Client: My target is a PqqD family protein from Desulfosarcina ovata: MSNMAAMRKPSSNQLTRTAALDCVPVKNSRVITRRMENGLVRITYPATQNTWFAKLANVFARKAPDRVFVRKLELDHLGTSVWHMIDARQSVQTIIRHFAAAQQLSSREAEVSVTQFLRELGRRGIIGMRQAP

The starting nanobody, numbered sequentially along its chain, is: QVQLVESGGALVQPGGSLRLSCAASGFNFIPSDERWYRQAPGKEREWVAGMNNPGRKTSYEDSVKGRFTISRDDARNTVYLQMNSLKPEDTAVYYCNVRRFLSYWGQGTQVTVSS

How does it sit?

Consultant: All structures and outcomes here are computed, not measured, and real binding may differ. In CDR3, Phe101 nestles against target Leu78, Gly79, Val82, Phe99, Ser113 and Phe117, its backbone hydrogen-bonding to target Asp76. Binder Leu102 lies against target Leu73, Phe117 and Glu120, and binder Arg100 forms a salt bridge with target Glu109. CDR1 reaches target Asp76, Glu109, Val112 and Gln116.

Client: Which is predicted to bind more strongly, that design or a mutant with phenylalanine 27 to isoleucine, serine 32 to arginine, arginine 99 to glycine and leucine 102 to methionine?

Consultant: They are predicted to be about equivalent, so the start stays. The pose shifts, and binder positions 27, 32 and 99 loosen their contacts. Met102 keeps leucine's partners, and binder Tyr104 gains a hydrogen bond to target Arg124. Gains and losses may cancel.

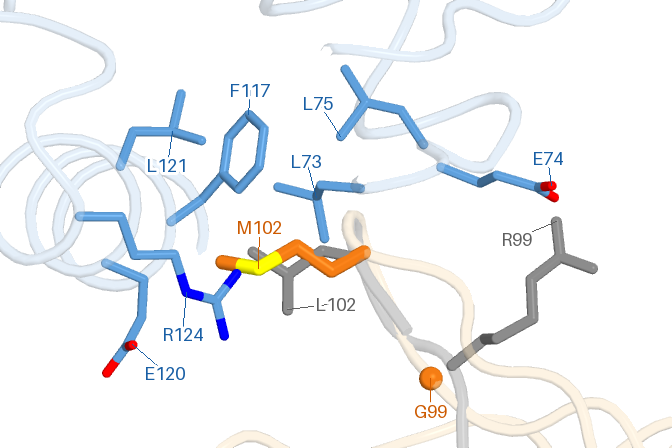
Leucine 102 to methionine and arginine 99 to glycine near target Leu73, Phe117 and Glu120, with old side chains gray, new ones orange and target residues blue. The close-ups each come from a single predicted structure, whose polar contacts are dashed; a bond that most other predictions lack is treated as absent in the text.

Client: Do serine 32 to asparagine and leucine 102 to glycine help or hurt?

Consultant: They hurt predicted binding. Asn32 preserves the hydrogen bond to target Asp76, but Gly102 only grazes target Leu73 and Phe117. Uncovering that hydrophobic patch is the likelier cost.

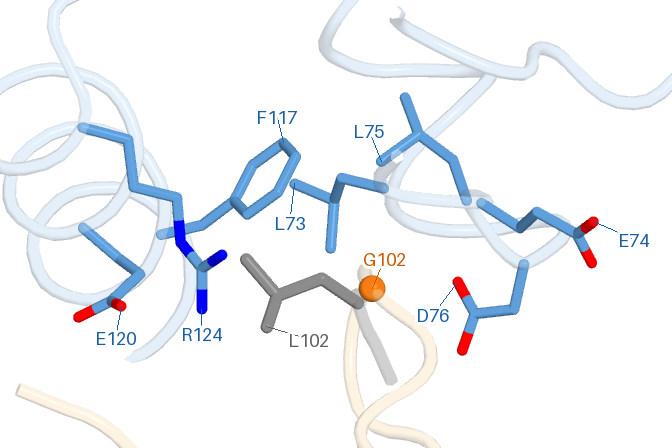
Leucine 102 to glycine near target Leu73, Phe117 and Glu120.

Client: Does leucine 102 to tryptophan reduce predicted binding?

Consultant: Yes, it is expected to. The larger ring adds target Leu75 and Arg124, but binder Phe101 loses target Val82, and binder Asn28 loses target Val112. Its bulk may disturb the fit elsewhere.

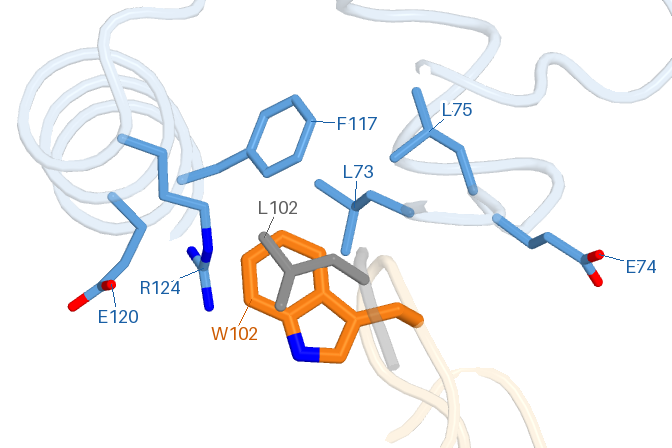
Leucine 102 to tryptophan near target Leu75, Phe117 and Arg124.

Client: How is modelled binding affected by phenylalanine 27 to leucine, proline 31 to leucine, proline 54 to asparagine and leucine 102 to phenylalanine?

Consultant: Positively, in the prediction, making this the best design so far. In CDR1, Leu31 reaches hydrophobic target Leu78, Phe99 and Leu105, where proline had no steady contact. Phe102 touches the same residues tryptophan did, with a smaller ring. Leu27 only brushes target Gln116, Asn54 makes no lasting contact, and binder Ser32 loses its bond to target Asp76. The added hydrophobic packing plausibly helps, though no edit is isolated.

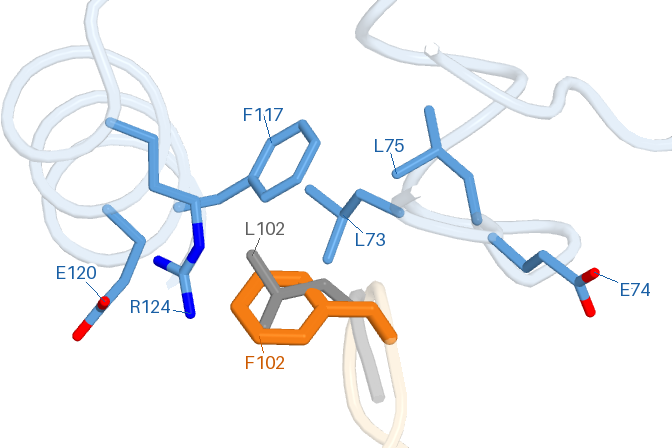
Leucine 102 to phenylalanine near target Leu73, Leu75 and Phe117.

Client: Would adding asparagine 53 to serine and arginine 100 to glutamine be a downgrade?

Consultant: No, a predicted upgrade, and both are carried forward. Position 53 in CDR2 has no steady contact either way. Neutral Gln100 keeps arginine's hydrogen bond to target Gln116 but drops target Ser113. Binder Val2 and Leu27 now rest on target Gln116, and binder Gln1 on target Arg123, while binder Gly26 loses its bond to target Gln116. The gain may come from this resettling.

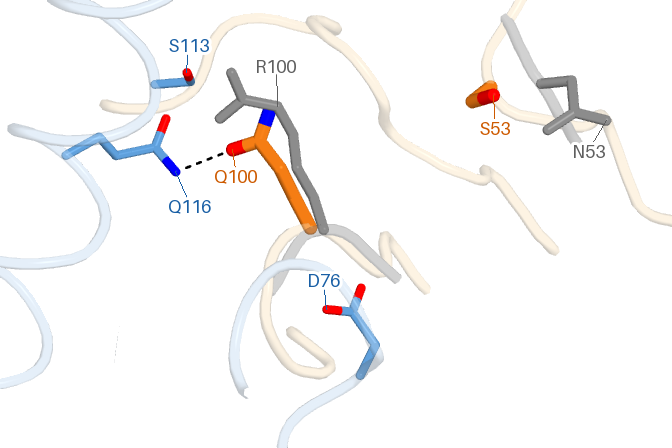
Arginine 100 to glutamine and asparagine 53 to serine, with target Asp76, Ser113 and Gln116.

Client: What is your verdict on glycine 26 to histidine, leucine 27 to asparagine, phenylalanine 101 to leucine and tyrosine 104 to aspartate?

Consultant: Very unfavourable: predicted binding falls sharply, with no reliable placement on the target. Leucine may underfill Phe101's pocket, and aspartate puts a negative charge where Tyr104 lay against target Glu120. Any of the four edits could contribute.

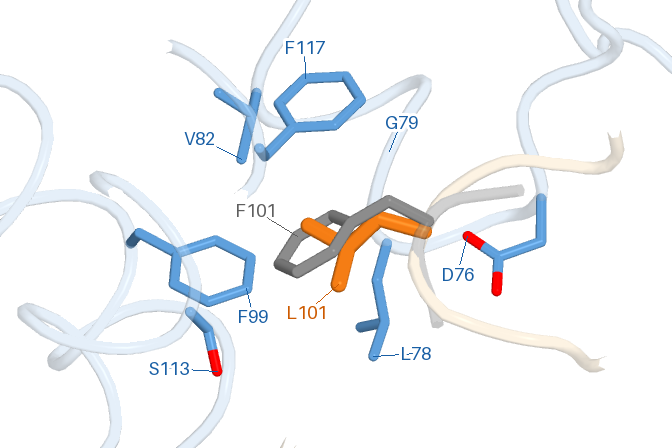
Phenylalanine 101 to leucine near target Leu78, Phe99 and Phe117.

Client: Rank leucine 31 to tyrosine against the best design so far.

Consultant: The best design so far is predicted to bind far more strongly. Leu31 fits against target Leu78, Gln103 and Leu105, while the mutant has no dependable pose. A rigid ring with a polar tip is probably too much for that space.

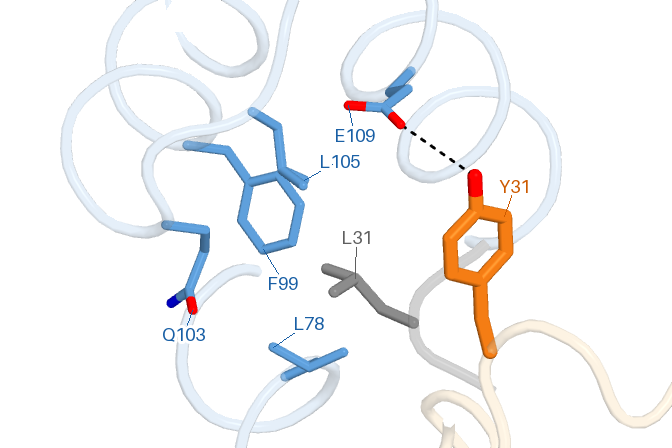
Leucine 31 to tyrosine near target Leu78, Gln103 and Leu105.

Client: Does asparagine 28 to threonine help or hurt?

Consultant: It helps in the prediction, and joins the best design so far. The backbone hydrogen bond to target Gln116 remains and packing on target Val112 goes, so the contacts don't explain the gain. Branched threonine might steady CDR1.

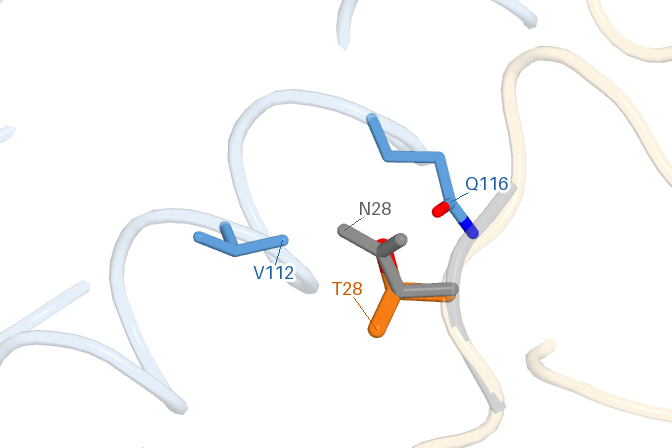
Asparagine 28 to threonine near target Val112 and Gln116.

Client: Do isoleucine 30 to glutamine and phenylalanine 101 to isoleucine reduce expected binding?

Consultant: Yes, drastically, by the prediction, leaving the pose uncertain. Ile30 covers target Leu105, Glu109, Val112 and Ser113, a partly greasy surface that polar glutamine may suit poorly. Isoleucine at 101 also lacks the flat ring that meets target Phe99 and Phe117. Either edit could be responsible.

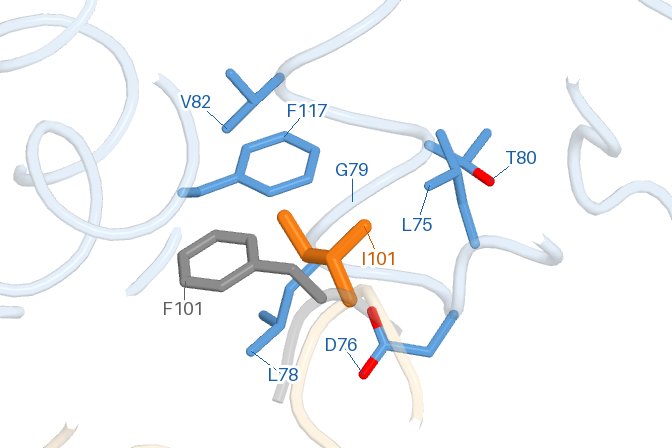
Phenylalanine 101 to isoleucine, overlaid on the earlier design's pose, near target Leu78, Val82 and Phe117.

Client: How is computed binding affected by leucine 27 to methionine?

Consultant: Hardly at all in the prediction, so leucine stays. Methionine only skims target Gln116, where leucine packs against it. Being hydrophobic may matter more here than that particular contact.

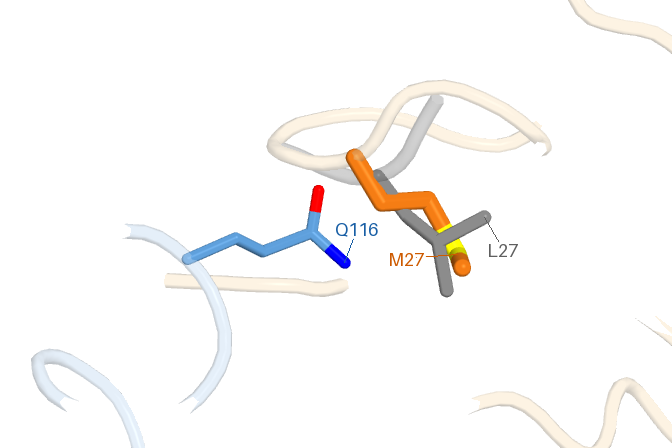
Leucine 27 to methionine near target Gln116.

Client: Should I consider arginine 99 to histidine with glutamine 100 to asparagine a downgrade?

Consultant: Yes, a large predicted downgrade, with no trustworthy pose. Arg99 lies against target Asp76, and Gln100 hydrogen-bonds to target Gln116. Both replacements are shorter and may fall short. The earlier glycine 99 mutant held level, which points tentatively to position 100, though that design differed elsewhere.

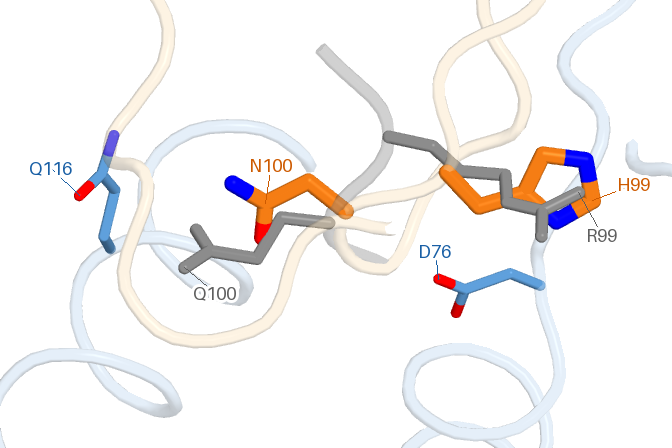
Glutamine 100 to asparagine and arginine 99 to histidine near target Asp76 and Gln116.

Client: What verdict would you give leucine 27 to asparagine with serine 103 to histidine?

Consultant: Unfavourable; expected binding drops steeply and the placement is unclear. Asparagine replaces the hydrophobic side chain resting on target Gln116. Binder Ser103 just grazes target Glu74, and histidine might crowd that strand. Their effects can't be separated.

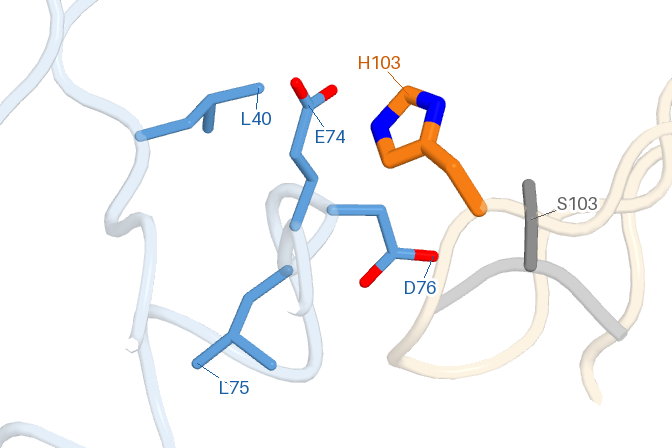
Serine 103 to histidine near target Glu74, Leu75 and Asp76.

Client: Which is expected to be stronger, the best design so far or a mutant with threonine 28 to leucine, leucine 31 to alanine, arginine 99 to serine and serine 103 to threonine?

Consultant: The best design so far, by a wide predicted margin; the mutant has no convincing pose. Alanine probably cannot reach target Leu78 and Leu105 as Leu31 does, and serine removes a positive charge beside target Asp76. The other edits may contribute too.

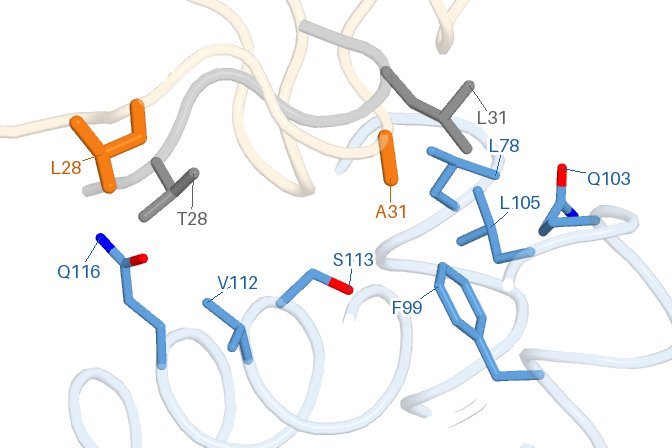
Leucine 31 to alanine and threonine 28 to leucine near target Leu78, Leu105 and Gln116.

Client: Do threonine 28 to valine and phenylalanine 101 to glycine help or hurt?

Consultant: They hurt predicted binding badly, and the pose is in doubt. Valine keeps threonine's shape, and the bond from 28 to target Gln116 uses the backbone. Glycine would empty Phe101's hydrophobic pocket, making it the stronger suspect.

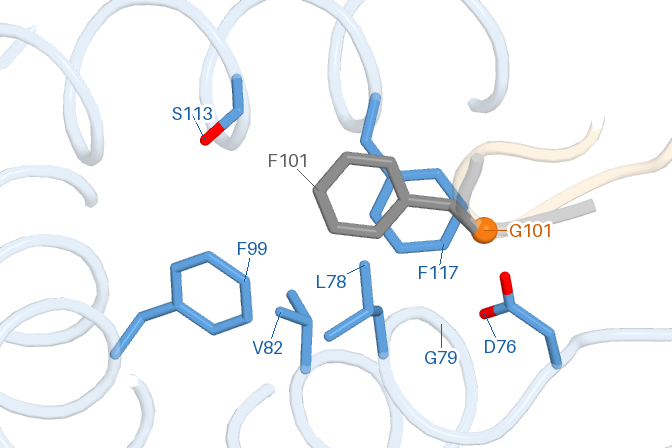
Phenylalanine 101 to glycine, overlaid on the earlier design's pose, near target Leu78, Phe99 and Phe117.

Client: Do glycine 26 to lysine and leucine 27 to glutamine reduce predicted binding?

Consultant: Yes, greatly, as modelled. Lys26 merely brushes target Glu120, and Gln27 loses leucine's hold on target Gln116. Binder Gln1 and Val2 leave target Arg123 and Glu120. Binder Phe102 gains target Leu121 and binder Ser103 bonds to target Glu74's backbone, apparently without compensating.

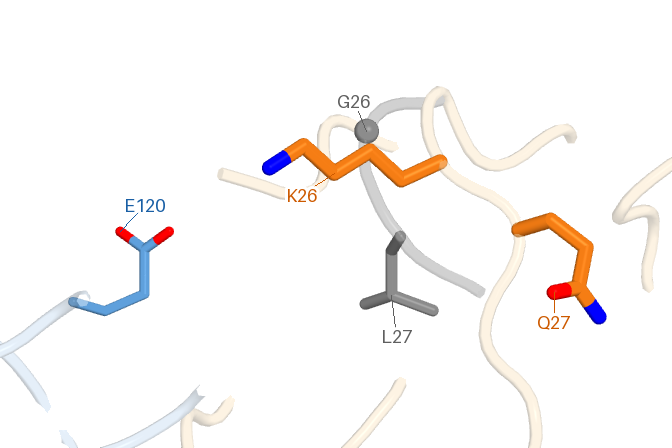
Glycine 26 to lysine and leucine 27 to glutamine near target Glu120, with the old binder overlaid on the new pose.

Client: How is expected binding affected by leucine 27 to aspartate?

Consultant: Very negatively in the prediction, with no reliable pose. Leu27 packs against target Gln116, and a short, charged side chain probably cannot replace it there or support the loop. This isolates position 27 and fits the declines in the mutants carrying asparagine or glutamine there.

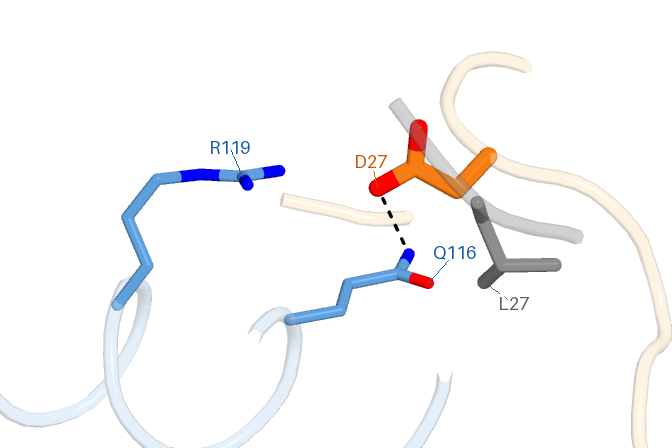
Leucine 27 to aspartate near target Gln116 and Arg119.

Client: Which design is best overall?

Consultant: The one completed by asparagine 28 to threonine, which also carries Leu27, Leu31, Ser53, Asn54, Gln100 and Phe102. It is predicted to bind far better than the start, with a confidently modelled interface: QVQLVESGGALVQPGGSLRLSCAASGLTFILSDERWYRQAPGKEREWVAGMNSNGRKTSYEDSVKGRFTISRDDARNTVYLQMNSLKPEDTAVYYCNVRQFFSYWGQGTQVTVSS

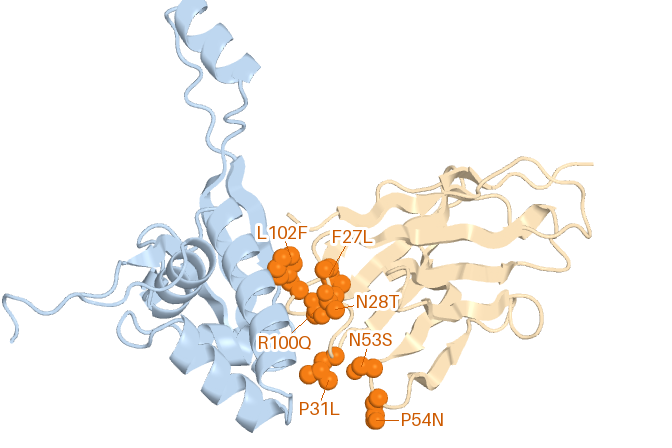
The final complex, with the target pale blue, the binder pale orange and side chains that differ from the start as orange spheres.

Client: So what does this target want from a binder?

Consultant: The predictions favor hydrophobic side chains of well-matched size. Binder Phe101 fills the pocket around target Leu78, Phe99 and Phe117, its backbone bonded to target Asp76. Phe102 covers target Leu73, Leu75 and Phe117, while Ile30 and Leu31 cover the patch around target Leu105. Around target Gln116, they favor leucine or methionine at binder position 27, with hydrogen bonds from Gln100 and Thr28's backbone.

They disfavor tryptophan at 102, tyrosine at 31 and polar or charged residues at 27, particularly aspartate. Shrinking 31, 101 or 102 also looks costly, though that evidence comes only from combined edits.